# A minibinder against a Sphingobacteriaceae DUF4252 protein

The binder covered a largely polar surface on a DUF4252 domain-containing protein from Sphingobacteriaceae. Helices near the start of the target chain formed much of this site, joined by a loop, the edge of a strand and the C-terminal tail.

Target sequence: MKRYLIILLLLTGACAYGQGVTFNDLTNLSHLDNGEANTYLTQARSFRLDNSQAVNRQLIEQYKKAGENAKYEIVEVGNGIPLGDGAMLRTVYYKSNNKQFISNLISQAAKSGLKLSFKGLDDTKNIFIFDDDLYNITINLDLYGKFGMVIVKQKELQEY

Starting binder, 84 residues: QLTASQFEFILIYRLINRIAKSGNFSFSFNDDDDDDGFSFSADDDSSSSRRRRLLFRRLIRILRRKFRKDPSFREFAKSYLKSQ

Backbone model:
């Protein structure tokens, strides 16, 4: 029964105060253009625009939110694959040196109904891949350092 | 001046509307006094691509969850939708 106690504690820990970016934040951002993402991150989530650069005619923008004890969160938007007519399969990158925030995102992805399609370990990090029909999500959590990364990629589905 | 929750609702609503206007989706809401009674009602568009149908359903599910869990989000959403 200790597994159910751990799951229950994670559910009760869904309080919004002191929590980093949520899994739903990252998937929502993957559907927003850069202007909309700016509003979401700066007005709804207290990030600041930290860096902006053009790469292959795509405007790549990094947003940063500083926390206590040299903790930080970074969200990067603007990456993706153009589909024509202005549509884009966007990729959102999230980075943090707060291991708890990355662990929370792993838990949230599992609870969102995505299938855990890979769980593994390389020399330096845990790797989790979650997948459904809309998203492929890679989460890396460094074993020895204080760094984690979440990559939210939209998927192109085959049409019949 | 808008709050964080209000900005969040507007952006999610704009995304839902973008999907709904580009297809034959429809949605409505019931004005009910209890927490479980306020919801978006949404019809699938069987002529739309599978990706658009899945995205629409996911966004509606996110919105319904926030309506249940966040009273300020719900009250702003009700006011905003009535003004549209």
């Amino acid at each position: 029964m200790k597994r159910y106690l751990i799951i229950l504690l994670l559910l009760t820990g869904a309080c919004a105060y002191g929590q980093g970016v949520t899994f739903n934040d990252l998937t929502n951002l993957s559907h927003l253009d850069n202007g909309e993402a700016n509003t979401y991150l700066t007005q709804a989530r207290s990030f600041r625009l930290d860096n902006s650069q053009a790469v292959n005619r795509q405007l790549i923008e990094q947003y940063k939110k500083a926390g206590e004890n040299a903790k930080y969160e970074i969200v990067e938007v603007g990456n993706g694959i153009p589909l024509g007519d202005g549509a884009m399969l966007r990729t959102v990158y999230y980075k943090s040196n707060n291991k708890q925030f990355i662990s929370n995102l792993i838990s949230q992805a599992a609870k969102s109904g995505l299938k855990l399609s890979f769980k593994g370990l390389d020399d330096t990090k845990n790797i989790f891949i979650f997948d459904d029909d809309l998203y492929n999500i890679t989460i890396n959590l460094d074993l020895y350092g204080k760094f984690g990364m979440v990559i939210v990629k939209q998927k192109e589905l085959q049409e019949y | 001046q808008l709050t964080a929750s209000q900005f969040e609702f507007i952006l999610i609503y704009r995304l839902i509307n973008r999907i709904a206007k580009s297809g034959n989706f429809s949605f409505s809401f019931n004005d009910d006094d209890d927490d479980d009674g306020f919801s978006f009602s949404a019809d699938d568009d069987s002529s739309s691509s599978r990706r658009r149908r899945l995205l629409f359903r996911r966004l509606i599910r996110i919105l319904r969850r926030k309506f249940r869990k966040d009273p300020s989000f719900r009250e702003f959403a009700k006011s905003y939708l009535k003004s549209q």

Structures and outcomes alike were computed, so every statement about binding here is a prediction, with no measurement behind it.

Two binder helices formed the interface. The first lay across target His31, Glu36, Thr39, Tyr40, Gln43, Ala44 and Arg45. The second ran from target Lys155 and Asp133 past Leu134 and Tyr135 to Asn24. Each candidate was made from, and compared with, the best design so far, called the working design.

## Phe29 to Leu

Changing binder Phe29 to Leu left predicted affinity about the same. Neither side chain made steady contact with the target from this strand position, and the working design kept Phe.

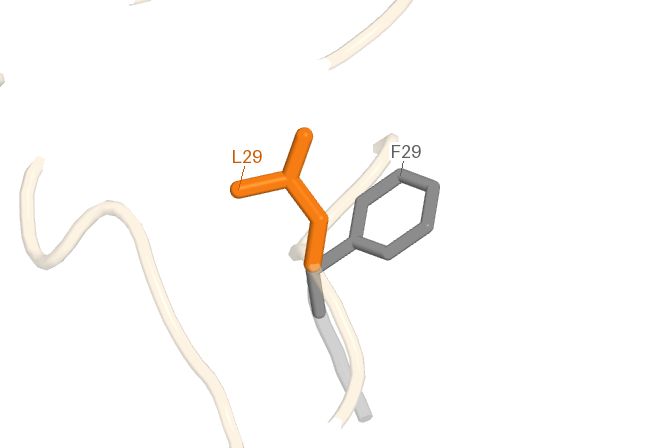
Phe29 to Leu, with no target residue close enough to draw; close-ups show old side chains in gray, new ones in orange and target residues in blue. These views use one predicted model apiece and draw its polar contacts as dashes; the text goes by what most predictions agree on, which may be fewer bonds.

## Arg18 to Ser, Leu55 to Phe and Arg58 to Tyr

With these three substitutions, predicted affinity fell sharply. Binder Arg18 had formed a salt bridge with target Glu36, and Leu55 had rested against target His31. Arg58 had hydrogen-bonded to target Asn24 and Thr27 while lying against Leu134 and Tyr135. The candidate could not be placed reliably, and no single substitution could be blamed.

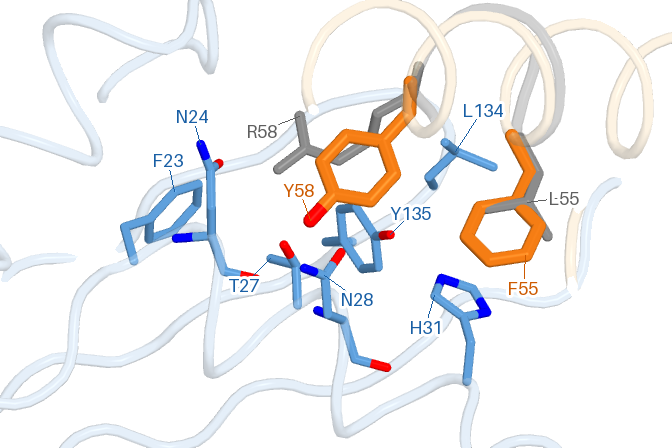
Arg58 to Tyr and Leu55 to Phe, laid onto the earlier pose near target Asn24, Thr27, His31, Leu134 and Tyr135.

## Ser49 to Arg

The candidate with Arg in place of Ser49 came out far behind in the prediction. This binder loop residue had only grazed target Glu159. An arginine might have been expected to pair with that acid, yet no dependable binding arrangement emerged. The original contact did not explain so large a loss.

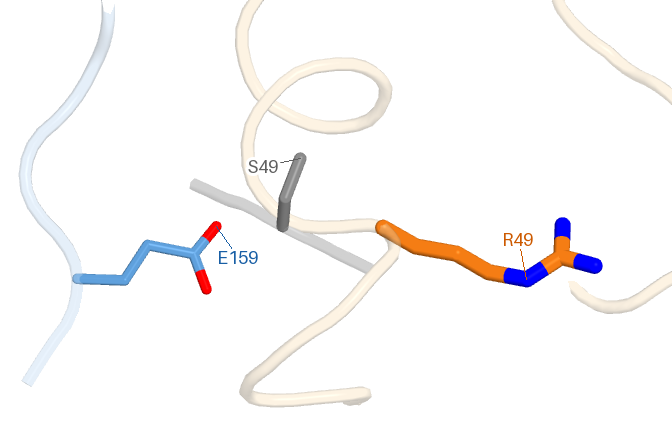
Ser49 to Arg beside target Glu159.

## Arg51 to Asp

Arg51 to Asp was predicted to destabilize the complex severely. From the binder's second helix, the arginine had hydrogen-bonded to target Gln154 and the backbone of Lys155. Aspartate is much shorter and cannot donate those bonds, which may be why the binder's position became uncertain.

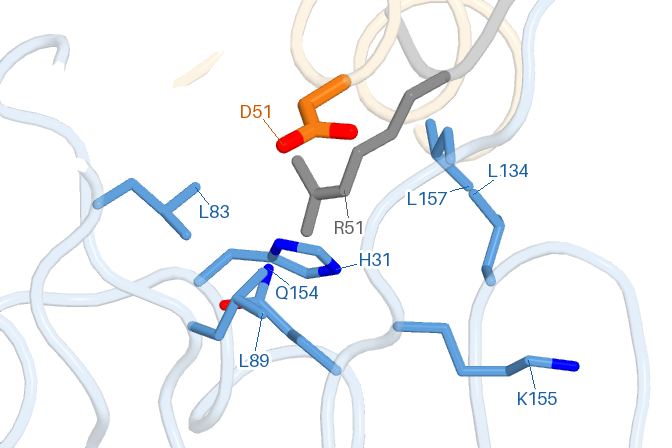
Arg51 to Asp near target Leu134, Gln154, Lys155 and Leu157.

## Arg50 to Glu

Arg50 to Glu underperformed badly in silico. Binder Arg50 had made a salt bridge with target Asp133. The candidate yielded no trustworthy model of the complex, but reversing the charge probably turned that attraction into repulsion.

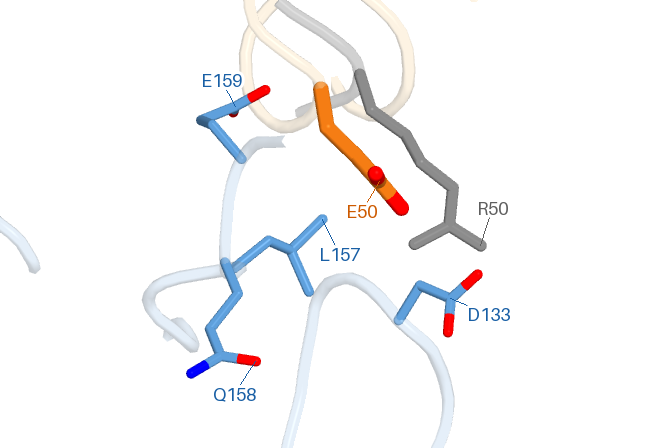
Arg50 to Glu, laid onto the earlier pose near target Asp133 and Glu159.

## Leu11 to Arg

Predicted affinity dropped steeply when Leu11 became Arg. The leucine had sat on the binder's first helix against target Glu36, Thr39 and Tyr40, and without it the docking was unresolved. Despite the nearby acid, this spot seemed to suit a compact hydrophobic group better than a long, charged one.

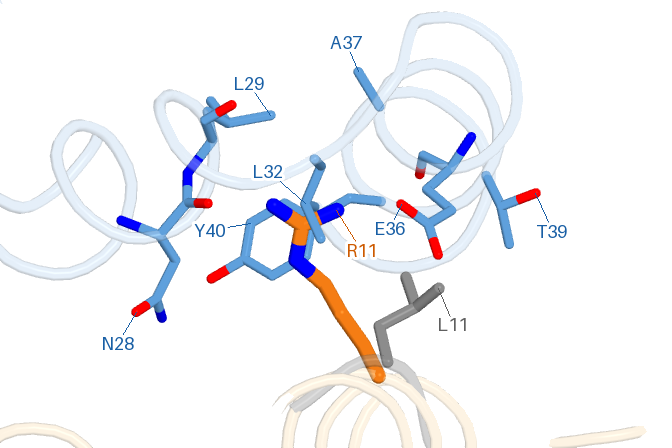
Leu11 to Arg, laid onto the earlier pose near target Glu36, Thr39 and Tyr40.

## Glu8 to Asp

Shortening Glu8 to Asp made the modelled interface deteriorate markedly. Binder Glu8 had formed a salt bridge with target Arg45, although it also lay near the like-charged Asp25. The candidate found no convincing placement. Aspartate keeps the charge but loses a methylene, so reach probably mattered.

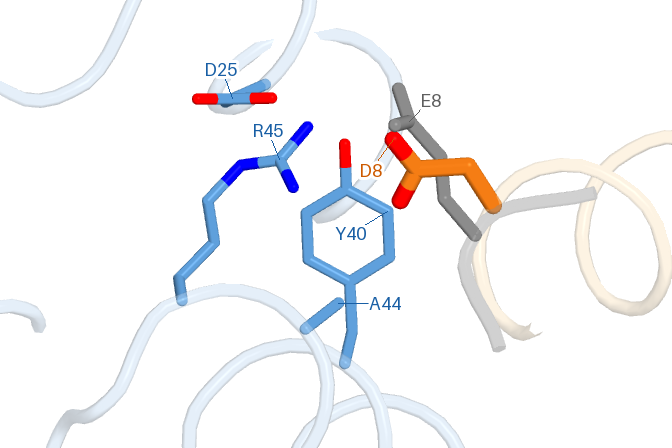
Glu8 to Asp, laid onto the earlier pose near target Asp25 and Arg45.

## Glu8 to Gln

Glu8 to Gln also fell far behind in the prediction. Glutamine keeps the length and should ease repulsion from target Asp25, but it cannot form a salt bridge with Arg45, and the docking was again uncertain. Together, the two candidates suggested that this position needed both length and negative charge.

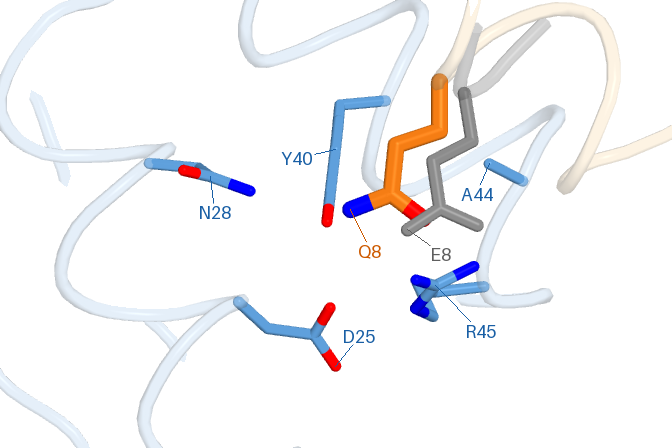
Glu8 to Gln, laid onto the earlier pose near target Asp25, Tyr40 and Arg45.

## Ala4 to Gln, Leu11 to Ser and Leu55 to Tyr

This combination was predicted to destabilize the complex greatly. It altered three nonpolar contacts: binder Ala4 with target Ala44, Leu11 with the patch around Tyr40, and Leu55 with His31. No reliable arrangement remained. Losing Leu11 was a plausible cause, given the arginine result, but the two enlarged side chains could also have contributed.

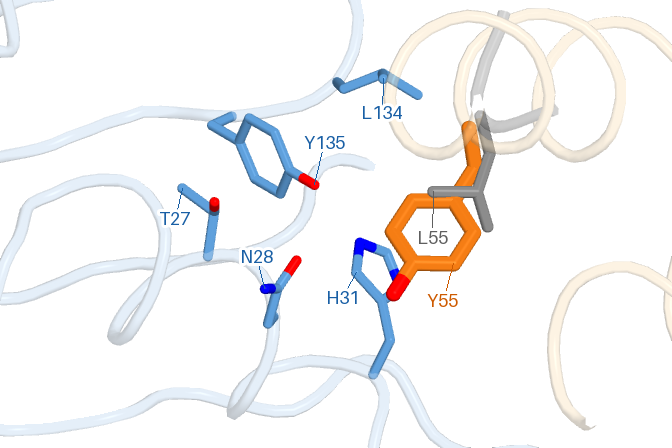
Leu55 to Tyr, laid onto the earlier pose near target Asn28, His31 and Leu134.

## Phe7 to Val

Predicted affinity rose with Phe7 to Val. On the binder's first helix, the phenylalanine had lain against target Thr39 and Gln43. Valine kept both contacts and added Ala44, while an unfavorable approach between binder Lys66 and target Arg45 disappeared. The smaller side chain may have let the helix settle more comfortably. This candidate became the working design.

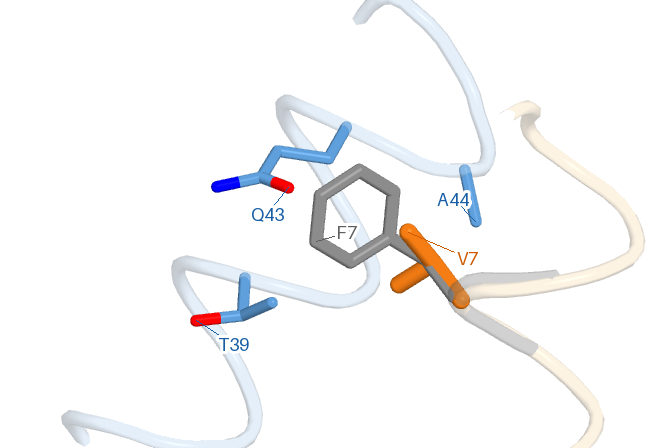
Phe7 to Val against target Thr39, Gln43 and Ala44.

## Leu15 to Gln

The modelled interface deteriorated sharply on changing Leu15 to Gln. Both side chains lay against target His31 from the first helix, but with glutamine the binder shifted on the target. A polar amide was probably a poor replacement for leucine's hydrophobic surface against the ring.

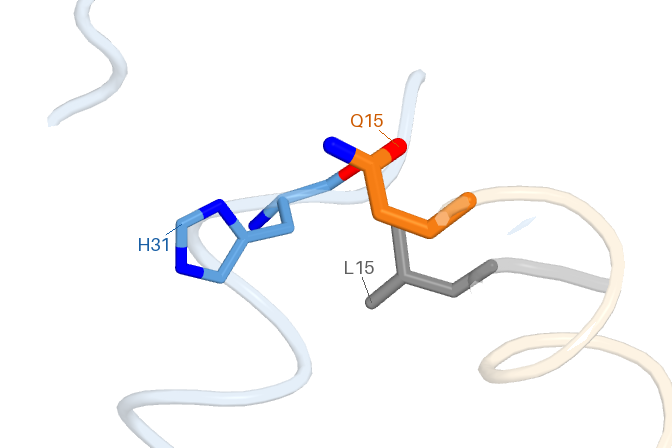
Leu15 to Gln beside target His31.

## Ile62 to Gln

Ile62 to Gln outperformed the working design in silico. Isoleucine had leaned on target Asn24 from the second helix. Glutamine preserved that contact and added a hydrogen bond to Asn28, although binder Arg58 lost its bond to Thr27. An amide apparently suited this asparagine-lined edge better than a hydrocarbon, and Gln62 joined Val7 in the working design.

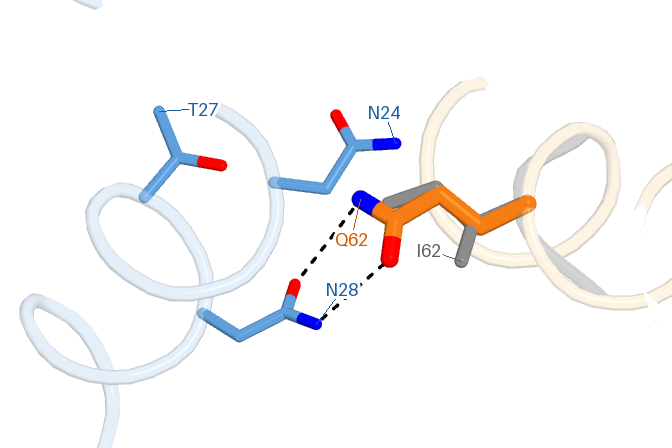
Ile62 to Gln near target Asn24, Thr27 and Asn28.

## Ala4 to Ser, Ser49 to Asp and Arg58 to Asn

These three substitutions lowered predicted affinity. Binder Ser4 still touched target Ala44, but Asp49 brought a negative charge close to target Glu159. Asn58 lost the arginine's contact with target Tyr135 and made no steady one of its own. Either the repulsion or the lost packing could have accounted for the decline.

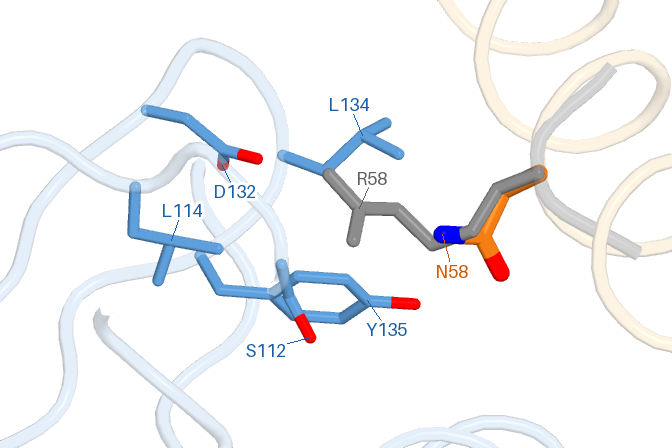
Arg58 to Asn near target Leu134 and Tyr135.

## Leu15 to Arg

Leu15 to Arg underperformed by a wide margin in silico. The arginine still lay against target His31, so the contact itself survived. Since glutamine had fared similarly, the likely requirement was a nonpolar side chain, and merely touching the histidine was not enough.

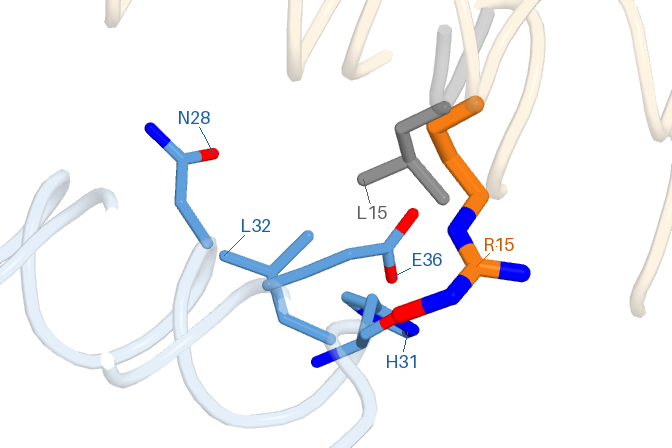
Leu15 to Arg near target His31, Leu32 and Glu36.

## Ser5 to Glu, Ser22 to Ala and Ser47 to His

The modelled interface improved with this trio. Binder positions 5 and 22, on the first helix, had no steady target contact before or after. In the loop, Ser47 had rested on target Tyr160, whereas His47 only brushed Glu159.

Elsewhere, binder Glu8 gained packing against target Tyr40, Arg50 a salt bridge with Glu159, and Arg51 a hydrogen bond to the Asp133 backbone, while Arg14 lost its salt bridge with Glu36. The benefit therefore looked indirect and could not be assigned to one substitution. All three entered the working design.

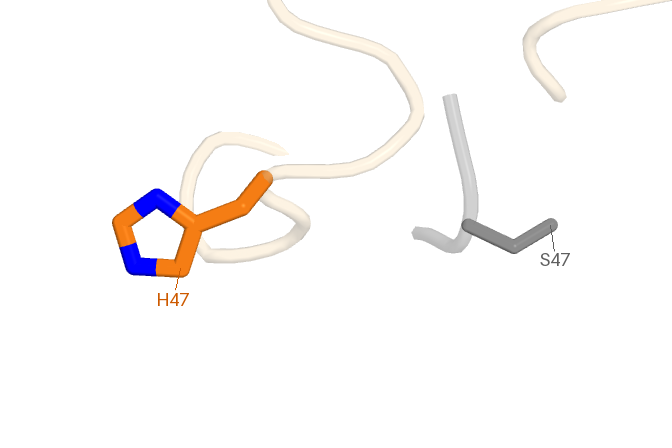
Ser47 to His, with the old binder laid onto the new pose and no target residue close enough to draw.

## Val7 to Ala, Leu11 to Gly and Ser48 to His

Predicted affinity fell heavily for this combination. Binder Val7 had contacted target Gln43 and Ala44, and Leu11 had covered Glu36, Thr39 and Tyr40. The binder shifted, leaving Ala7 and Gly11 only glancing contacts around target Leu32. Position 48 traded a faint contact with target Leu157 for faint ones with Asp133 and Tyr160.

Binder Glu8 lost its salt bridge with target Arg45, and new bridges from Arg14 to Glu36 and Arg51 to Asp133 did not compensate. Stripping hydrophobic bulk from the first helix was a likely cause, though the substitutions were not separated.

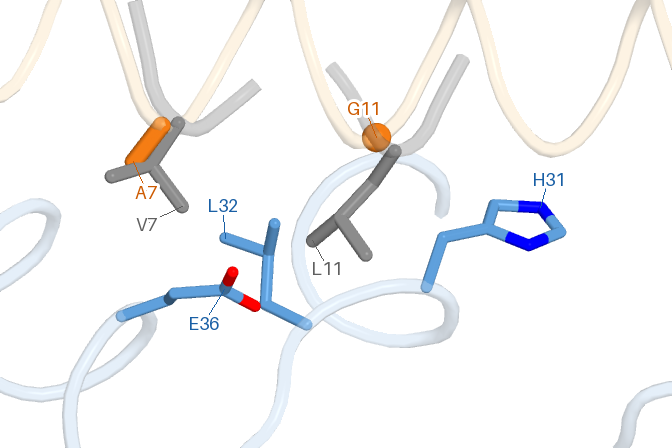
Val7 to Ala and Leu11 to Gly near target His31, Leu32 and Glu36, with the old binder laid onto the new pose.

## The final design and the target's preferences

The best design carried Ser5 to Glu, Phe7 to Val, Ser22 to Ala, Ser47 to His and Ile62 to Gln. It came out far ahead of the start in the prediction, with a confidently modelled interface.

Final binder: QLTAEQVEFILIYRLINRIAKAGNFSFSFNDDDDDDGFSFSADDDSHSSRRRRLLFRRLIRQLRRKFRKDPSFREFAKSYLKSQ

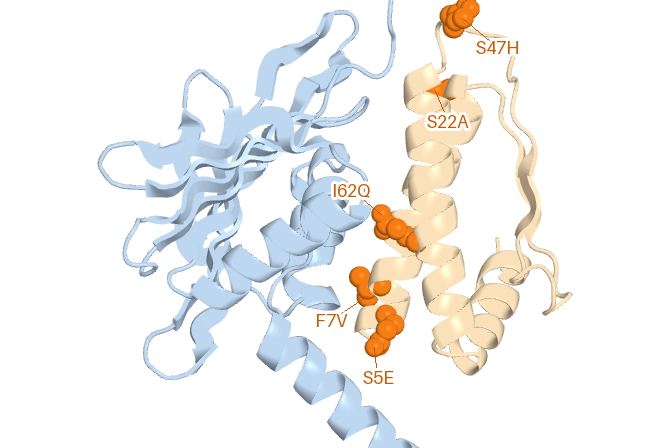
The whole final complex, with the target in pale blue, the binder in pale orange and side chains that differ from the start as orange spheres.

On the binder's first helix, the predictions favored a row of modest hydrophobic side chains: Val7 against target Gln43 and Ala44, Leu11 against Glu36, Thr39 and Tyr40, and Leu15 against His31. Beside them, Glu8 supplied a full-length acid for target Arg45.

On the second helix, they favored Arg50 and Arg51 facing target Asp133, Glu159 and nearby backbone, with the amide of Gln62 reaching Asn28. Other retained contacts were never tested alone: binder Ala4 with target Ala44, Arg18 with Glu36, Leu54 and Leu55 with Leu134, and Arg58 with Asn24 and Tyr135.

The predictions argued against polar or tiny residues at binder position 11, polar ones at 15, a shorter or neutral side chain at 8, acids at 50 and 51, and arginine at 49. Overall, they favored compact nonpolar packing on the target's helices, flanked by charges and hydrogen-bonding groups long enough to reach their partners.